# A minibinder series against a putative gamma-glutamylcyclotransferase

Target, a putative gamma-glutamylcyclotransferase: MIKLFTYGSLQHDDVQENLFGRVLHGTPERIIGYELKRIQIEEEFGIVHYPVIVETENPADFIDGMVYNVTEKELHQADLYEGMHYKRVEVHLNSNQKAWAYSAADLTHF

Starting minibinder: SKEKEKLIEYLGRRTVYVQTLLPAFLIKVKEVEEEEDEEEKEELEEEERYLQAKVIKAAFIIKELIKKIAQ

All structures and binding effects described here were computed; none were measured.

## Along the binder's two helices

The first mutant carried Y50->F in binder helix 2, where the tyrosine only grazed target L80. Applied to the starting design, the mutation was predicted to disfavor binding. The complex could not be modelled reliably, and so slight a contact did not explain the cost of losing a hydroxyl.

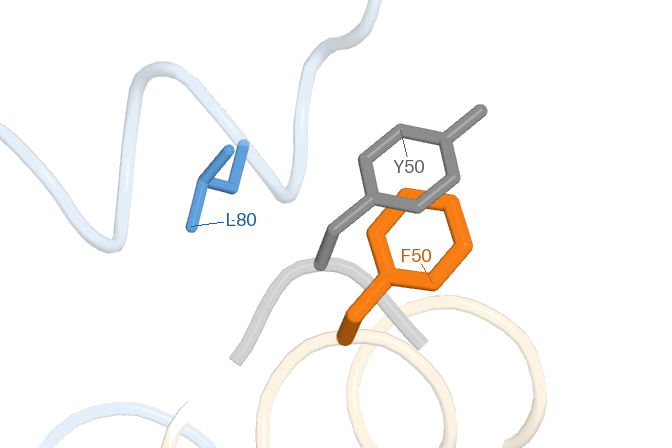
Binder Y50->F beside target L80, with the old side chain gray, the new one orange and the target blue. Each close-up shows one of several predicted models, with close polar atoms joined by dashes; the text goes by what most predictions agree on, which may be fewer bonds.

Farther along helix 2, K63->D reversed the charge of a lysine paired with target D14. Under this mutation, predicted binding was essentially unaffected, and the start remained the current lead. The aspartate found no lasting partner, suggesting that the salt bridge had contributed little.

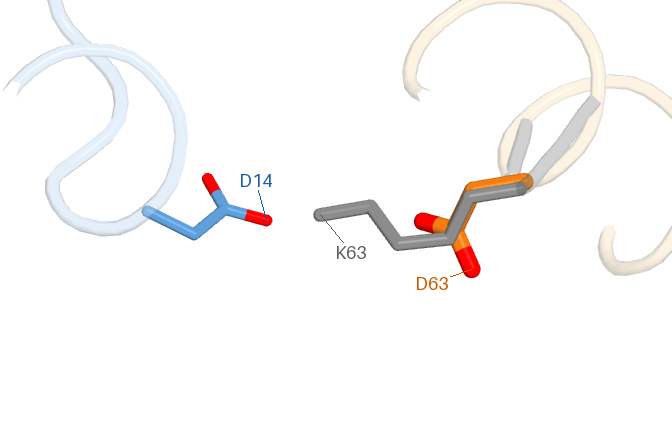
Binder K63->D beside target D14.

The next mutant combined Y17->F, at a helix 1 tyrosine resting on target F45, with K54->H, at a helix 2 lysine brushing target L80, Y81 and G83. So altered, the binder was expected to bind far less readily. No dependable pose emerged, and neither mutation could be blamed alone.

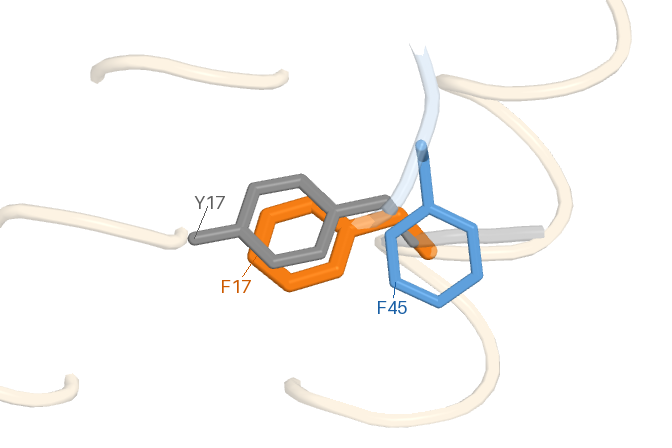
Binder Y17->F near target F45, superposed on the earlier pose.

Y10->F changed a helix 1 residue with no stable target contact, while A53->R replaced a helix 2 alanine tucked against target L80 and Y81. Following these mutations, the binder was predicted to bind far less tightly. Its placement became uncertain. Arginine plausibly overfilled a space suited to a methyl group, although it was not tested alone.

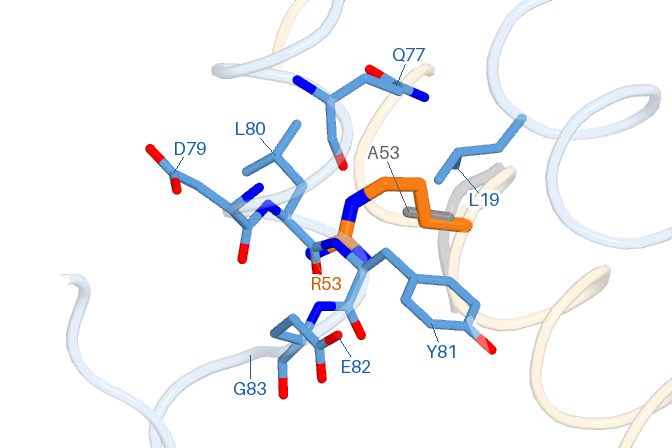
Binder A53->R among target L19, Q77, L80 and Y81, superposed on the earlier pose.

## Helix 1 and the target's F45 loop

R14->N removed a binder arginine that formed a salt bridge with target E43. Applied to the current lead, still the starting design, it was computed to be roughly binding-neutral and was not kept. The asparagine settled against target F45 as binder V16 left it, and binder Q52 gained a hydrogen bond to the target N18 backbone. Gains and losses may have cancelled.

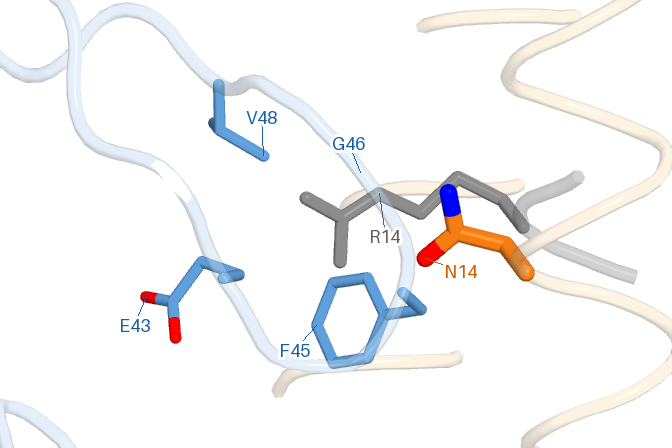
Binder R14->N with target E43, F45, G46 and V48.

Y17->E put an acid in place of the binder ring lying against target F45. Under this mutation, predicted binding was better, and the mutant became the current lead. The glutamate still touched F45, where binder R14 joined it and V16 withdrew. Binder Q52 and K54 gained hydrogen bonds to the backbones of target N18 and L80, respectively. Glutamate's methylenes probably preserved the ring contact while its slimmer shape let the helices seat better.

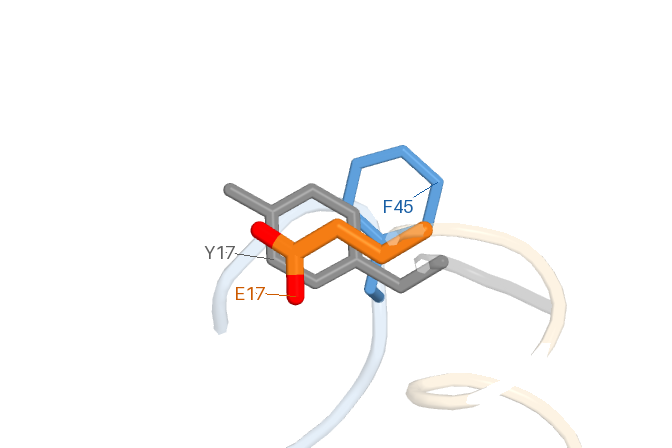
Binder Y17->E against target F45.

## Helix 2 and the surface around target Y81

R49->H replaced a binder arginine that lay along target Q77 and shared a backbone hydrogen bond with it; A53->T enlarged the alanine against target L80 and Y81. With both, the binder was expected to engage the target far less readily. There was no trustworthy pose to inspect. Crowding at position 53 would fit both threonine and arginine, but the histidine may also have contributed.

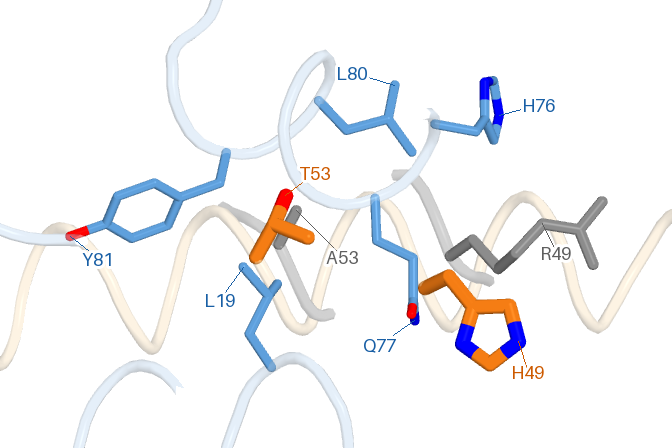
Binder A53->T and R49->H with target L19, H76, Q77, L80 and Y81.

Y10->Q came together with I56->A. In the current lead, the tyrosine touched target I47, and the isoleucine sat among target N18, L19 and Y81. Following the pair, the binder was predicted to bind more tightly, and both were carried forward. Binder Q10 met target G46, while A56 kept the isoleucine's neighbors. Binder Q52 added a hydrogen bond to the target L19 backbone, and K54 lost its own to target L80. Alanine may have let helix 2 approach more closely, though the credit could not be divided.

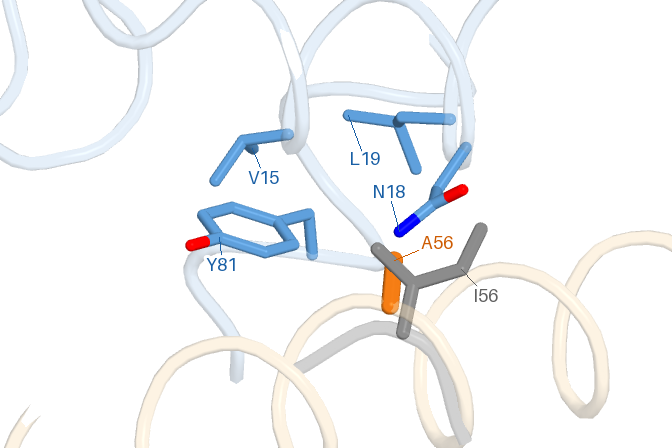
Binder I56->A among target V15, N18, L19 and Y81.

R14->K altered the binder arginine contacting target E43 and F45, and A56->V added bulk against target N18, L19 and Y81. Applied to the current lead, they disfavored binding in the prediction. The lysine held no stable contact, while the valine reached target V15 but left L19. Binder K57 gained a hydrogen bond to the target E82 backbone, but Q52 lost its bond to target L19, and binder I61 left target V48. Either a looser hold on the loop or a displaced helix 2 could have been responsible.

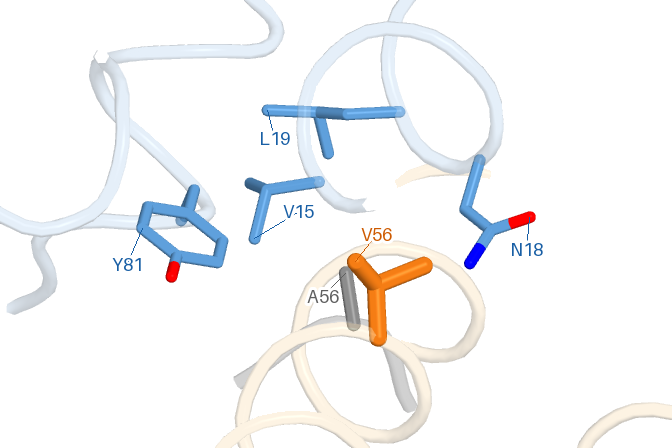
Binder A56->V among target V15, N18, L19 and Y81.

F60->L removed the helix 2 ring nestled against target S9, H12 and V15. Under this single mutation, predicted binding was far worse. The binder had no well-defined placement, presumably because leucine could not supply the broad, flat surface that this patch favored.

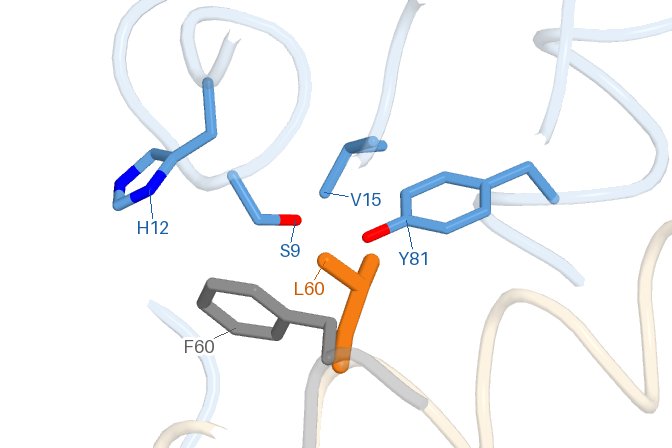
Binder F60->L with target S9, H12, V15 and Y81, superposed on the earlier pose.

Y50->V shortened the binder tyrosine that skimmed target L80. Carrying valine, the binder was expected to bind far less readily. Again no reliable pose emerged. Valine's poor helix propensity may have played a part, but the contacts offered no explanation.

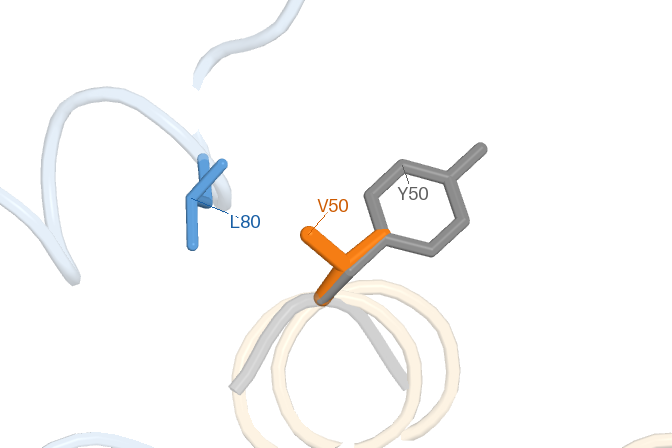
Binder Y50->V near target L80, superposed on the earlier pose.

R49->A trimmed the neighboring binder arginine, which leaned on target Q77. Following this mutation, the binder was predicted to bind more tightly and became the current lead. The alanine only brushed target Q77 and L80; binder Q52 lost its hydrogen bond to Q77, and binder I61 its contact with target V48. These losses did not explain the gain. Perhaps alanine steadied the helix and spared the cost of confining a flexible, charged side chain.

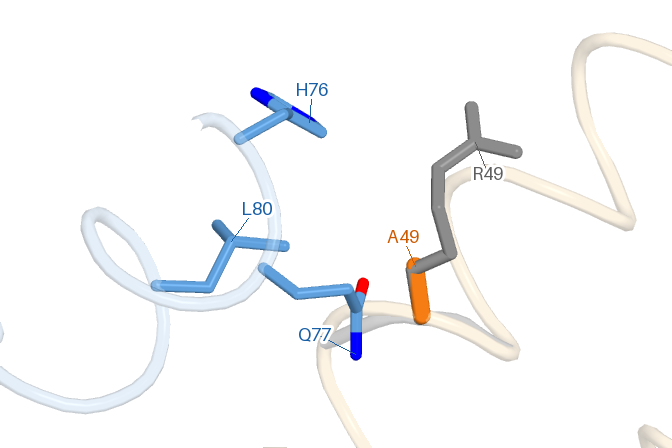
Binder R49->A beside target H76, Q77 and L80.

## Around target E43, E44 and F45

Two helix 1 mutations followed: R13->G, at an arginine against target F45, and V29->K, at a valine with no lasting target contact. Applied to the current lead, they were computed to favor binding, and both were kept. The glycine scarcely reached F45, and the lysine found no target partner. Less crowding at the loop or a more polar binder surface might have helped, but the contacts did not settle it.

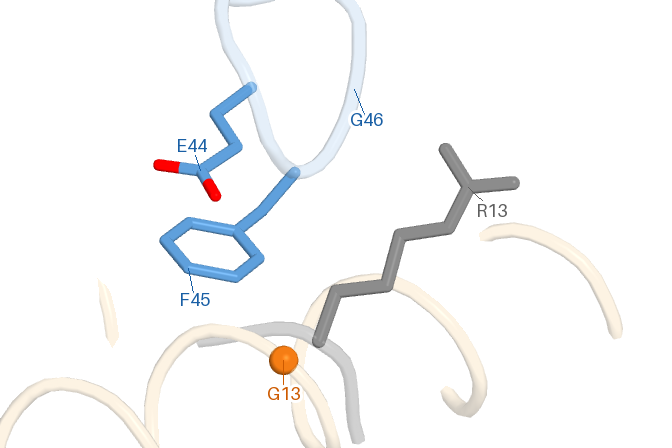
Binder R13->G beside target E44, F45 and G46.

E17->D shortened the binder glutamate on target F45, while A56->V again enlarged the alanine facing target N18, L19 and Y81. Under these mutations, modelled binding was worse. The aspartate sat near the like charge of target E44, and binder Q10 and R14 slipped off target G46 and F45. The valine added target V15, and binder K54 and K57 gained hydrogen bonds to the target backbone, but Q52 again lost its bond to target L19. Repulsion and crowding were both plausible causes.

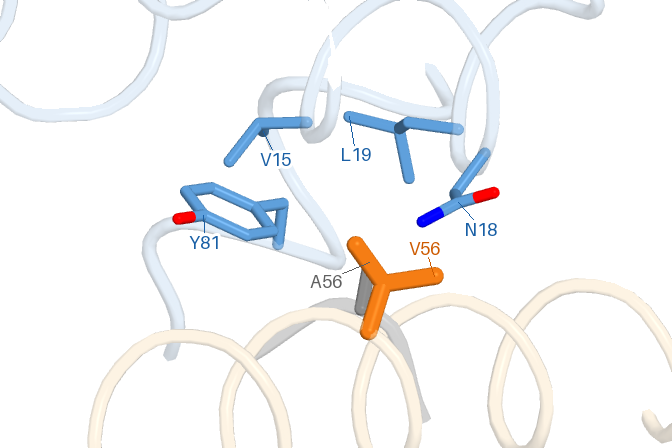
Binder A56->V with target V15, N18, L19 and Y81.

E17->N, on its own, replaced the same glutamate against target F45 with a shorter, neutral residue. The binder was now expected to bind far less readily. The asparagine had no stable contact, and its surroundings rearranged: binder R14 switched from target E43 to E44, L11 met target F45, and Q10 left target G46. On helix 2, Y50 settled on target L80, while Q52 lost its bond to target N18. Glutamate's reach, and perhaps its charge, seemed to have kept the interface in register.

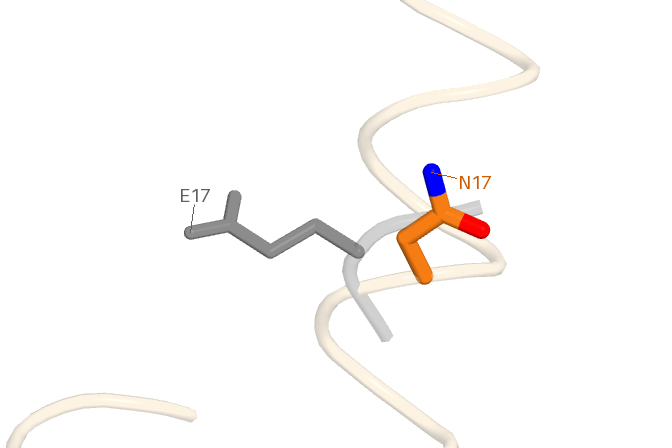
Binder E17->N, with the old binder superposed on the new pose.

## Binder position 57 and its neighbors

K57->T shortened a helix 2 lysine lying on target Y81, and I61->W enlarged an isoleucine just within reach of target E43 and Y50. Following both, the binder was predicted to bind far less tightly. It adopted a different pose, with the threonine against target G8, S9 and Q11. The tryptophan hydrogen-bonded to Q11 and also touched target D64 and G65. Losing the long lysine or adding the bulky indole could each have disrupted the original fit.

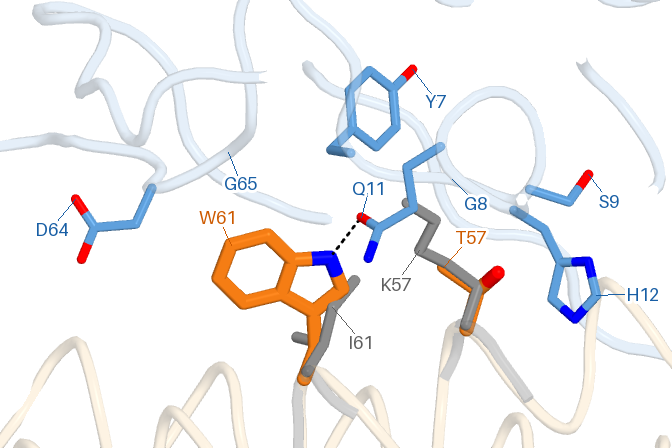
Binder K57->T and I61->W near target G8, S9, Q11, D64 and G65, with the old binder superposed on the new pose.

Y50->I changed the binder tyrosine grazing target L80, and K57->R the lysine on target Y81. Applied to the current lead, the pair was predicted to be about binding-neutral and was not adopted. The isoleucine packed against L80. The arginine stayed on Y81, hydrogen-bonded to its backbone and formed a salt bridge with target E82, while binder E46 lost its packing against target H76. Arginine may have offset a cost at position 50, or isoleucine may simply have been tolerated.

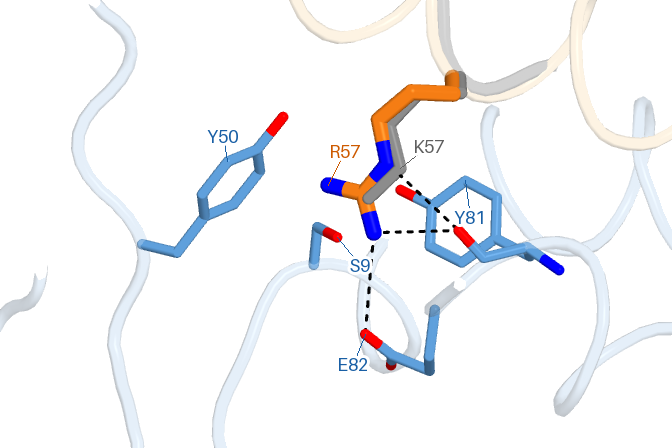
Binder K57->R among target S9, Y50, Y81 and E82.

## The whole interface

The best design carried Y10->Q, R13->G, Y17->E, V29->K, R49->A and I56->A, and its predicted binding was far better than that of the start, with a confidently modelled interface.

Its sequence: SKEKEKLIEQLGGRTVEVQTLLPAFLIKKKEVEEEEDEEEKEELEEEEAYLQAKVAKAAFIIKELIKKIAQ

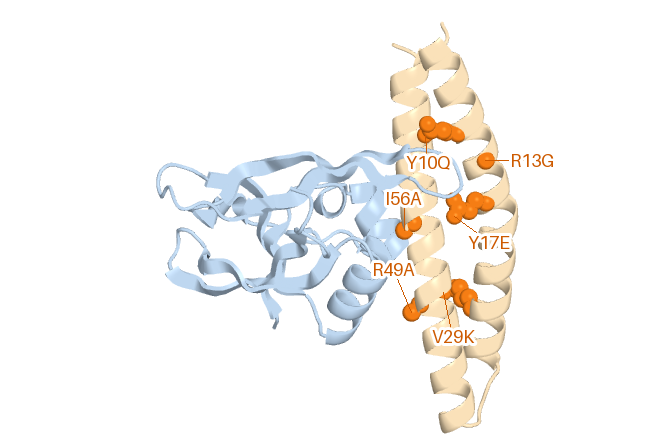
The final complex, with the target pale blue, the binder pale orange and side chains that differ from the start as orange spheres.

The predictions favored a close-fitting binder helix 2: small residues at 53 and 56 against target L19, L80 and Y81, phenylalanine at 60 against target S9, H12 and V15, and a long basic residue at 57 over target Y81. Binder Q52 supplied hydrogen bonds to the target N18 and L19 backbone, and alanine was preferred to arginine at 49. On helix 1, they favored glutamate at 17 against target F45, whereas the salt bridges from binder R14 and K63 appeared dispensable in the starting design.

They disfavored leucine at binder position 60, asparagine at 17, and phenylalanine or valine in place of binder Y50. Larger residues at 53 or 56, aspartate at 17, and threonine at 57 with tryptophan at 61 also looked best avoided, although that evidence came only from double mutants.